The target is a DUF448 domain-containing protein from an unclassified Streptomyces, possibly a single domain of it: MTISRYCRTCRGMQEFEKLDAAEKAWARAEGGRTYVHDLWRCTAAGCLTYFRIGHINDSGLLPEKFKKEPAADAE

The starting antibody Fv, with its heavy chain (HC) and light chain (LC) each numbered sequentially: VH: EVQLQESGPGLVKPSETLSLTCTVSGFSLTSYDVSWVRQPPGKGLEWLGVMFDDGVPYYNSVFKSRLTISKDNSKNQVSLKLSSVTAADTAVYYCARLLDYLETESYWGQGTLVTVSS VL: DIVLTQSPDSLAVSLGERATINCRASESLSDIGLNFLHWFQQKPGQPPKLLIYRASNRASGIPDRFSGSGSRTDFTLTISSLQAEDVAVYYCHQNLSPPPTFGGGTKVEIK

The two are predicted to dock like this:
């Protein structure tokens, strides 16, 4: 399940998805967040931007280990 | 078929701990959150807290000091414990899959009445 | 916490007439072009049942006499032609900002 919104990092409309369990654990332990279940991340390859739904200006970057691989793996 | 069912003692003495179990079927506790909601007789719905799919609970701040929610994924069970109960804790207790942001369905147990009385 | 204020607390409506229930949120429930306000129906002795999700969408199996409208802070549930089985308490519910919250309920009765 994804939502479409403007990603400032990508400078265009991108699909965002809820953080997965590992990303939530990071946000809680290292990312300075007490509630992590309203966080959504950009799904574009190489992008690490996330935001809090309902609070458009409350955003940040995930660590590099959560970068998504380019779709080029399909061909 | 998605089902949730609450179980536990219907009578609890003041100052003791209310303890309930929600047994789920038709879905995995690693994929969906389960909330606890209660309703005092003749009154409205009160959200108590949630057990998230990643195993971390989140509590209504009003109840946070007395409330523990836990789960056992392999047994399909979510547990509620409310300590130091008073007559004000008399209510029907529901476990539910409320709506997540983009979901279109909600599932509730039948509810179980817990009476706090000496 | 986002407070949901329902009005009226109760209403009596003649069979076949329109029932209108309002819900006002203390903060906007709109984001990303969606409204995170939902309506539940609770009949006596039963758990709540989802009627309307995201302000205006009927849940599966809900008759088309139920409709929802509104945005941001002001929302309405309408029953266009009240039936005997619609006697219930109706709750609005928000899931945008934690903790999720419910309105105080509106009891609908046959006049």
């Amino acid at each position: 399940m994804t939502i479409s919104r403007y990603c400032r990092t990508c400078r265009g409309m991108q699909e965002f998805e809820k953080l997965d369990a590992a990303e939530k654990a990071w946000a809680r332990a290292e990312g300075g967040r007490t509630y992590v279940h309203d966080l959504w991340r950009c799904t574009a390859a190489g992008c690490l931007t996330y935001f809090r739904i309902g609070h458009i200006n409350d955003s940040g970057l995930l660590p590099e280990k959560f970068k998504k691989e380019p779709a080029a793996d399909a061909e | 078929e998605v089902q949730l069912q609450e179980s536990g003692p219907g009578l609890v003495k003041p100052s003791e701990t209310l303890s309930l179990t929600c047994t789920v079927s038709g879905f995995s506790l690693t994929s969906y959150d389960v909330s606890w909601v209660r309703q005092p007789p003749g009154k409205g719905l009160e959200w108590l807290g949630v057990m998230f799919d990643d195993g971390v609970p989140y509590y209504n701040s009003v109840f946070k000091s007395r409330l523990t929610i836990s789960k056992d994924n392999s047994k399909n069970q979510v547990s509620l414990k409310l300590s130091s109960v008073t007559a004000a804790d008399t209510a029907v207790y529901y476990c539910a899959r409320l709506l997540d942001y983009l979901e279109t369905e909600s599932y509730w147990g039948q509810g179980t009445l817990v009476t706090v009385s000496s | 916490d986002i407070v949901l204020t329902q009005s009226p607390d109760s209403l009596a409506v003649s069979l076949g007439e329109r029932a209108t229930i309002n819900c006002r949120a203390s903060e906007s429930l709109s984001d990303i072009g969606l409204n995170f306000l939902h309506w539940f129906q609770q009949k006596p002795g039963q758990p709540p049942k989802l009627l309307i999700y995201r302000a205006s969408n009927r849940a599966s199996g809900i008759p088309d006499r139920f409709s929802g409208s509104g945005s941001r802070t002001d929302f309405t549930l309408t029953i266009s032609s009240l039936q005997a089985e619609d006697v219930a308490v109706y709750y609005c519910h928000q899931n945008l900002s934690p903790p999720p919250t419910f309105g105080g309920g509106t009891k609908v009765e046959i006049k």

All structures and binding changes described here were predicted by computation, not observed in experiments.

The first mutant was HC Asp53Glu/Val56Ile, in CDR-H2. Asp53 had formed a salt bridge with target Lys24, and Val56 had rested against target Arg28, both helical residues. The predicted effect on affinity was negligible, so the starting antibody remained the working design. Both contacts survived, suggesting room for slightly larger side chains of the same chemistry.

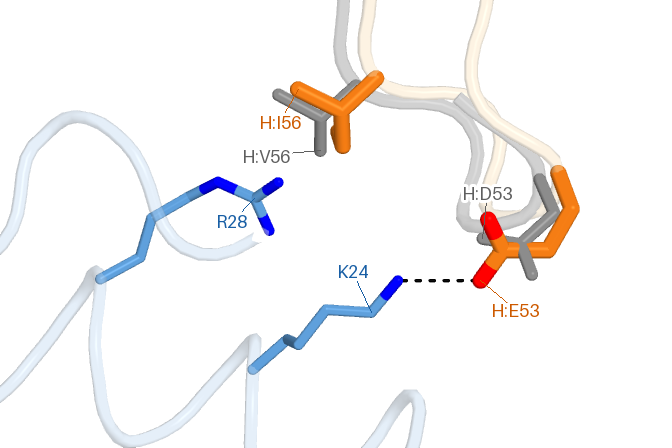
HC Asp53Glu/Val56Ile beside target Lys24 and Arg28, with old side chains in gray, new ones in orange and target residues in blue. Only one of the repeated predictions is pictured each time, with dashes for its possible hydrogen bonds; the discussion ignores those that don't recur across predictions.

Next came HC Leu102Gln/LC Leu96Gly. HC Leu102, in CDR-H3, had touched target Met1, Ile3 and Trp40, and LC Leu96, in CDR-L3, had touched target Ile53 and Gly54. With these changes, affinity was expected to fall sharply. The complex could not be modelled reliably. Both changes removed hydrophobic surface, but their effects could not be separated.

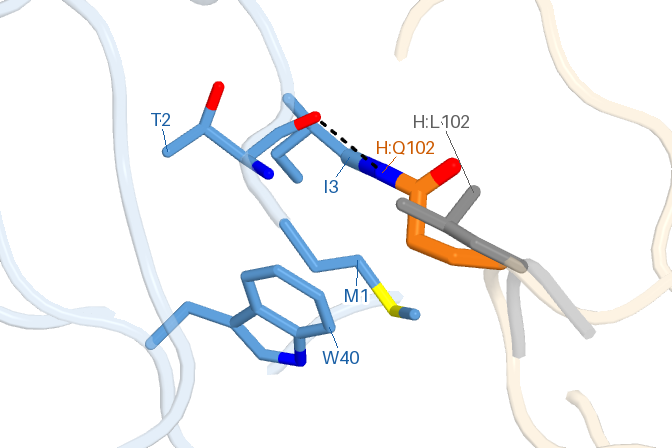
HC Leu102Gln with target Met1, Thr2, Ile3 and Trp40.

HC Phe52Asp replaced a CDR-H2 ring that lay against target loop residues Tyr35 and His37. The computed consequence for complex formation was a loss. The aspartate formed a salt bridge with target Lys24 and a hydrogen bond with His37, but no longer touched Tyr35. The new polar contacts apparently could not repay the loss of the ring.

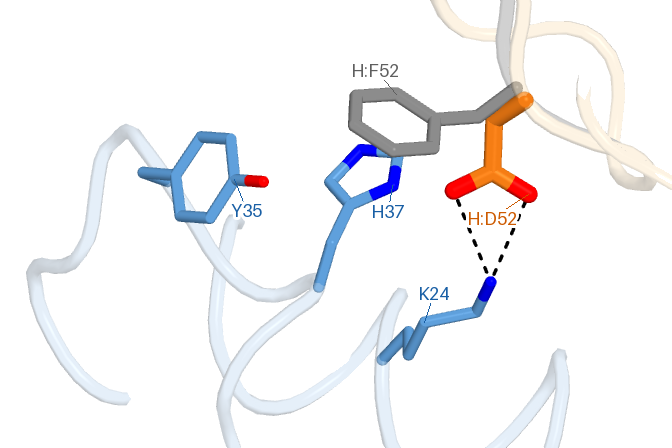
HC Phe52Asp with target Lys24, Tyr35 and His37.

HC Tyr58Leu/LC Ile32Thr altered a CDR-H2 contact with target Tyr35 and a CDR-L1 contact with target Ile3. For binding, the pair was predicted to be very harmful. No dependable binding arrangement emerged. Losing the aromatic ring, putting a hydroxyl beside a nonpolar residue, or both could have been responsible.

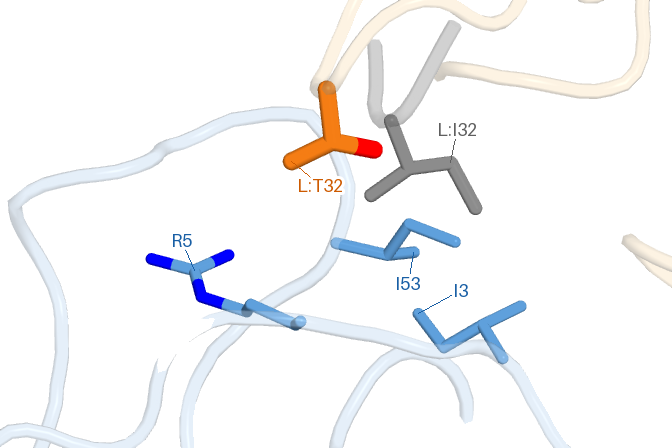
LC Ile32Thr with target Ile3, Arg5 and Ile53.

LC Leu96Phe enlarged the side chain facing target Ile53 and Gly54. Following this change, the antibody was expected to bind far less tightly. Its position on the target became uncertain. Phenylalanine is also hydrophobic, so the likelier problem was fitting a bulky, rigid ring against this loop.

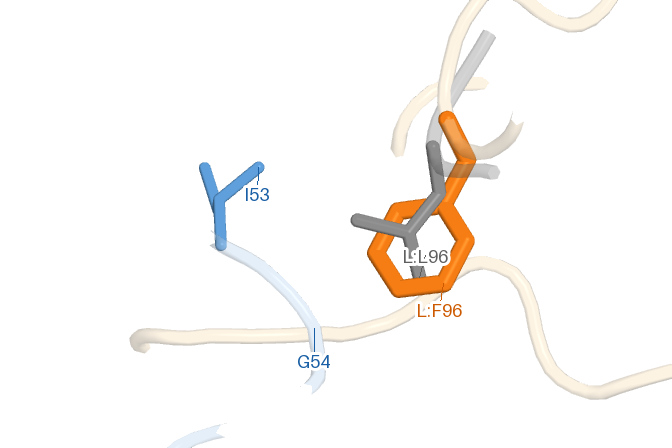
LC Leu96Phe with target Ile53 and Gly54.

HC Phe52Arg put a long, positive side chain in place of the ring touching target Tyr35 and His37. Predicted affinity went down steeply, and the model settled on no trustworthy complex. With both aspartate and arginine faring poorly, the site seemed to prefer an uncharged ring.

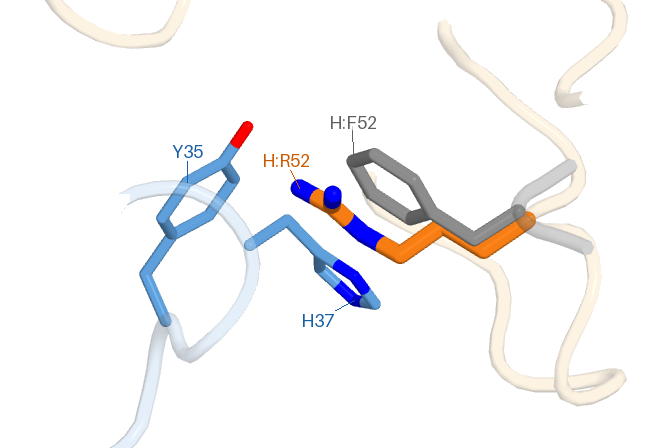
HC Phe52Arg, laid onto the earlier design's pose, with target Tyr35 and His37.

HC Leu102Gly removed the side chain that met target Met1, Ile3 and Trp40. The modelled effect on affinity was severely detrimental. Again the binding mode was unresolved. The leucine probably served as an anchor, covering a hydrophobic patch that glycine could not fill.

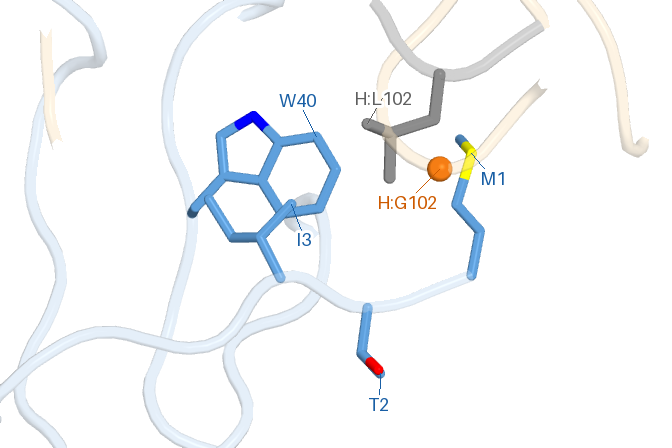
HC Leu102Gly with target Met1, Thr2, Ile3 and Trp40.

LC Ile32Val trimmed one carbon from the residue touching target Ile3. With this change, affinity was expected to increase, and the mutant became the working design. Valine kept the Ile3 contact and also reached target Arg5 on the same strand. A smaller side chain that was still branched and nonpolar may have let CDR-L1 sit closer.

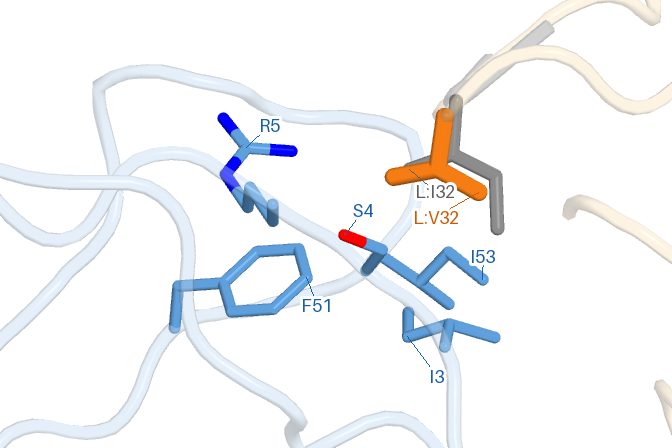
LC Ile32Val with target Ile3, Ser4, Arg5, Phe51 and Ile53.

HC Asp53Arg/Asp100Asn altered the salt bridges from CDR-H2 to target Lys24 and from CDR-H3 to target Lys18. The predicted consequence for complex formation was a heavy loss. The antibody could not be placed with any certainty. Reversing one charge and neutralizing the other plausibly spoiled the match with these lysines, though each change's share was unknown.

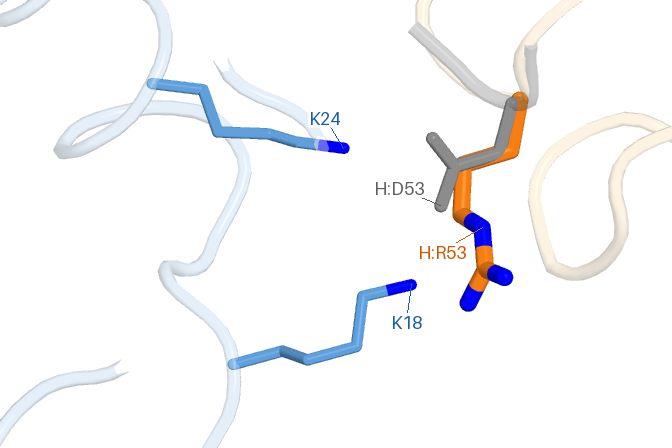
HC Asp53Arg, laid onto the earlier design's pose, with target Lys18 and Lys24.

LC Leu96Gly was then tried without an accompanying change, removing the side chain beside target Ile53 and Gly54. For binding, it was computed to be highly damaging. Glycine only grazed Ile53, and a new contact between LC Val32 and that residue did not compensate. Taken with the phenylalanine mutant, this suggested that the site needed a medium-sized hydrophobic residue.

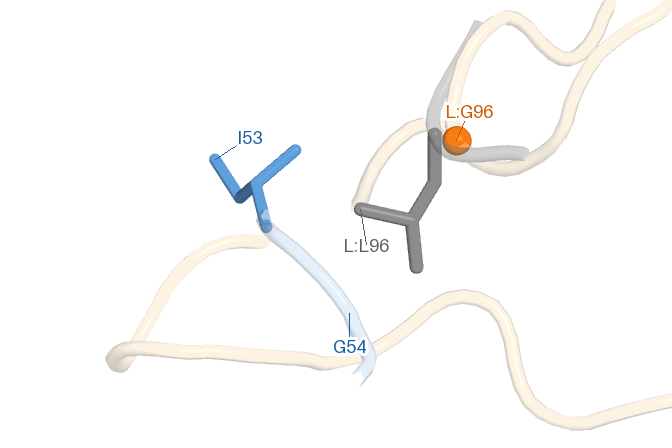
LC Leu96Gly with target Ile53 and Gly54.

HC Phe52His/Val56Gln changed the ring against target Tyr35 and His37 and the residue against target Arg28. Following these changes, the antibody was predicted to bind more tightly, and both joined LC Val32 in the working design. Histidine kept the ring contacts and added a hydrogen bond to Tyr35, while glutamine still lay along Arg28. The hydrogen bond was a plausible source of the gain, but neither change was tested alone.

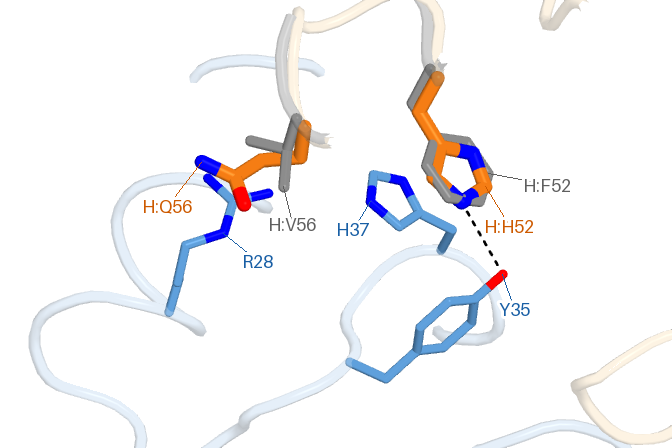
HC Phe52His/Val56Gln with target Arg28, Tyr35 and His37.

In HC Leu102Pro/LC Pro98Leu, the leucine being replaced had covered target Met1, Thr2, Ile3 and Trp40, and the CDR-L3 proline had touched target Tyr35. Predicted affinity dropped greatly, with no reliable model of the complex. Adding or removing proline can reshape a loop, and HC position 102 also lost its reach, so either change might have been the cause.

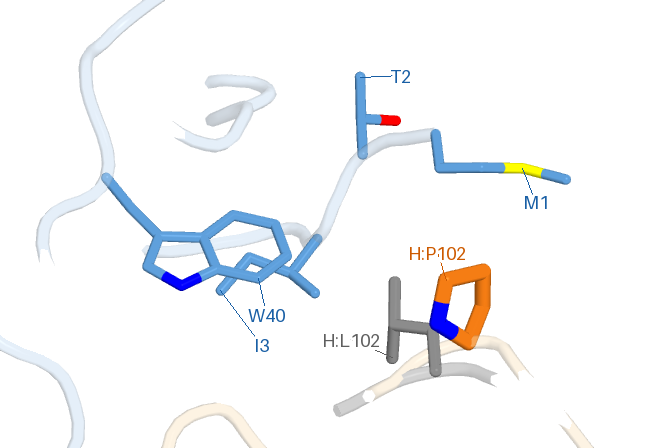
HC Leu102Pro with target Met1, Thr2, Ile3 and Trp40.

HC His52Tyr/Tyr58Leu altered neighbors of target Tyr35: His52 had hydrogen-bonded to it and also touched target His37, while Tyr58 had leaned against it. The expected effect on affinity was strongly detrimental. HC Tyr52 retained the histidine's contacts, but HC Leu58 scarcely reached Tyr35, and LC Leu96 lost target Ile53. Both mutants containing Tyr58Leu had fared badly, hinting that this ring mattered without isolating its role.

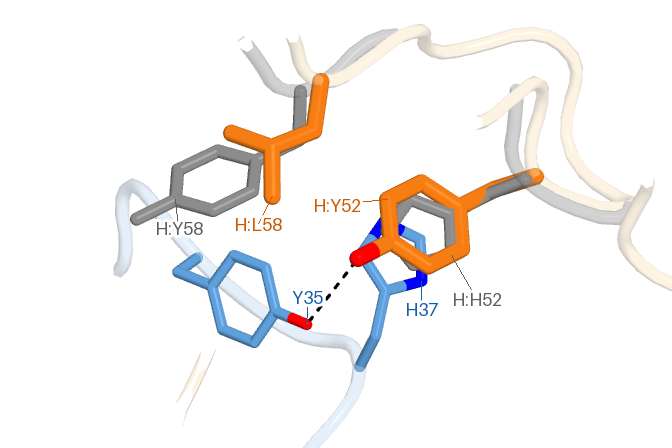
HC His52Tyr/Tyr58Leu with target Tyr35 and His37.

LC Val32Glu introduced an acid where valine, in the working design, touched target Ile3, Arg5 and Phe51. With this change, affinity was predicted to decrease markedly. Glutamate touched only Arg5 and formed no salt bridge with it. Despite that nearby positive charge, the position seemed to depend on nonpolar contact.

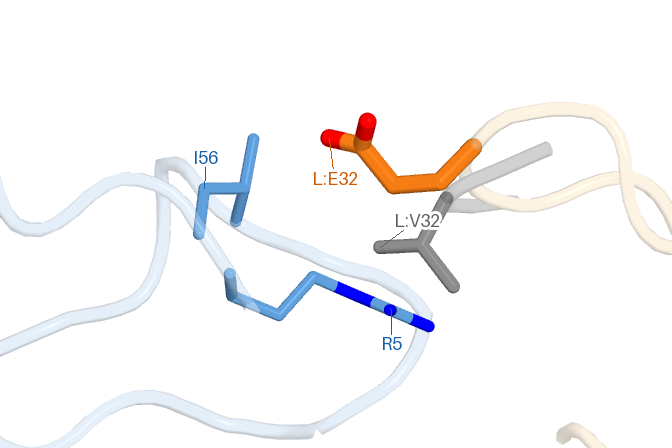
LC Val32Glu with target Arg5 and Ile56, the old binder laid onto the new pose.

LC Asp31Thr replaced a CDR-L1 residue that touched target Gly54 and hydrogen-bonded to its backbone. The modelled consequence for complex formation was a gain, and the change entered the working design. Threonine gave up that hydrogen bond and settled against target Ile53, which LC Val32 now reached too. HC Asp54 also gained a salt bridge with target Lys24. An uncharged, methyl-bearing side chain probably suited Ile53 better and may have let the wider interface adjust.

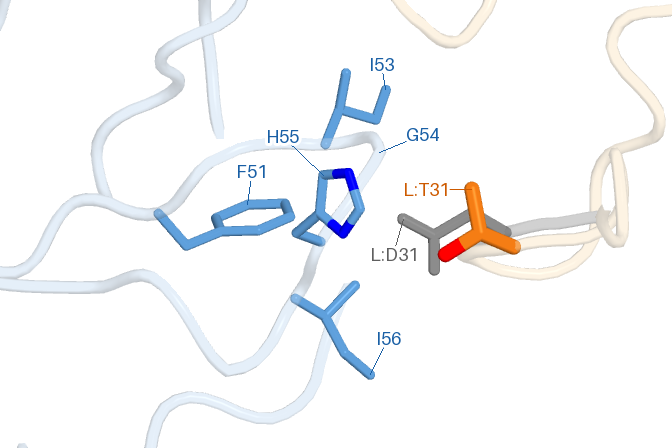
LC Asp31Thr with target Phe51, Ile53, Gly54, His55 and Ile56.

HC His52Met exchanged the ring that touched target Tyr35 and His37 for a flexible, nonpolar chain. For binding, this was predicted to be very harmful. Methionine touched both residues, but the hydrogen bond to Tyr35 disappeared, as did the bridge from HC Asp54 to target Lys24. Hydrophobic contact alone was apparently no substitute for a ring able to hydrogen-bond.

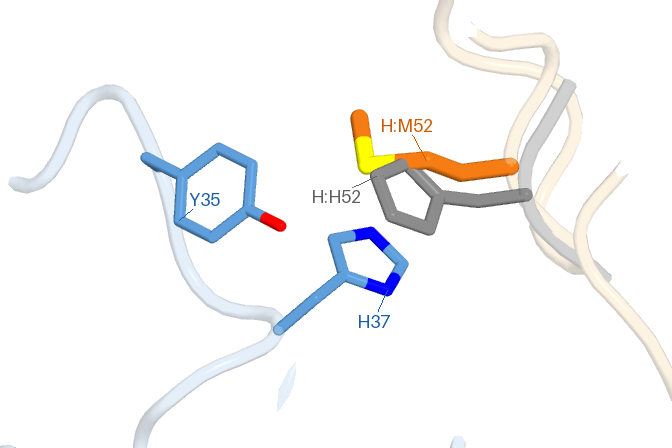
HC His52Met with target Tyr35 and His37.

HC Asp54Ser removed a CDR-H2 charge that paired with target Lys24 and Arg28. Following this change, the antibody was expected to bind much less tightly. Serine made no lasting contact, the antibody shifted on the target, and HC Asp53 lost its own bridge to Lys24. Asp54 probably held the loop against the basic helix.

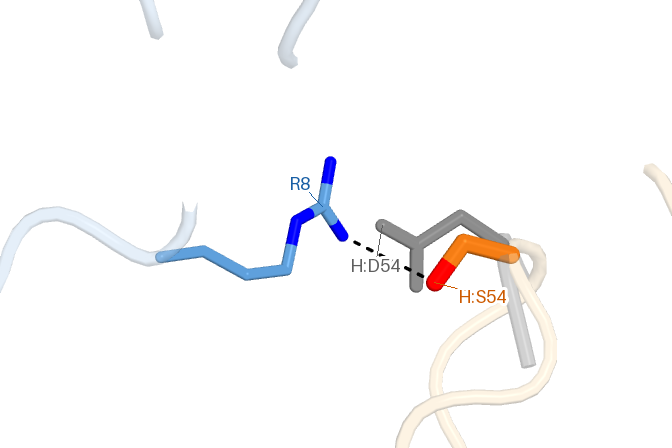
HC Asp54Ser with target Arg8, the old binder laid onto the new pose.

The best design overall carried HC Phe52His/Val56Gln and LC Asp31Thr/Ile32Val. It was predicted to bind far better than the starting antibody, and its interface was modelled with confidence.

Its sequence was: VH: EVQLQESGPGLVKPSETLSLTCTVSGFSLTSYDVSWVRQPPGKGLEWLGVMHDDGQPYYNSVFKSRLTISKDNSKNQVSLKLSSVTAADTAVYYCARLLDYLETESYWGQGTLVTVSS VL: DIVLTQSPDSLAVSLGERATINCRASESLSTVGLNFLHWFQQKPGQPPKLLIYRASNRASGIPDRFSGSGSRTDFTLTISSLQAEDVAVYYCHQNLSPPPTFGGGTKVEIK

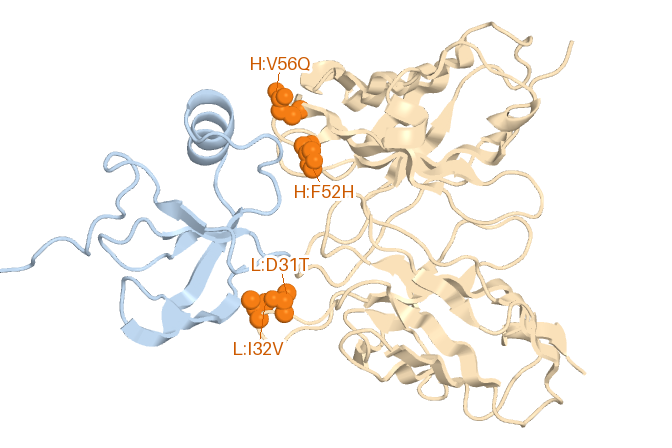
The whole final complex, with the target in pale blue, the antibody in pale orange and the side chains that differ from the start as orange spheres.

The predictions favored acids opposite the target's basic residues: HC Asp53 and Asp54 at Lys24 and Arg28, and HC Asp100 at Lys18, although that last acid was never changed alone. Around target Tyr35 and His37 they favored rings, with HC His52 supplying a hydrogen bond and HC Tyr58 and LC Pro98 flanking Tyr35. HC position 56 accommodated valine, isoleucine or glutamine against target Arg28.

Elsewhere they favored closely fitted nonpolar contact: HC Leu102 on target Met1, Ile3 and Trp40, LC Leu96 on target Ile53 and Gly54, and small branched residues, LC Thr31 and Val32, around target Ile53, with the valine also meeting Ile3 and Phe51. HC Tyr101 and LC Phe36 touched target Ile53 too, but went untested. The predictions argued against removing the acids, shrinking either leucine to glycine, enlarging LC Leu96 to a ring, giving up the ring at HC position 52, or placing a charge there or at LC position 32.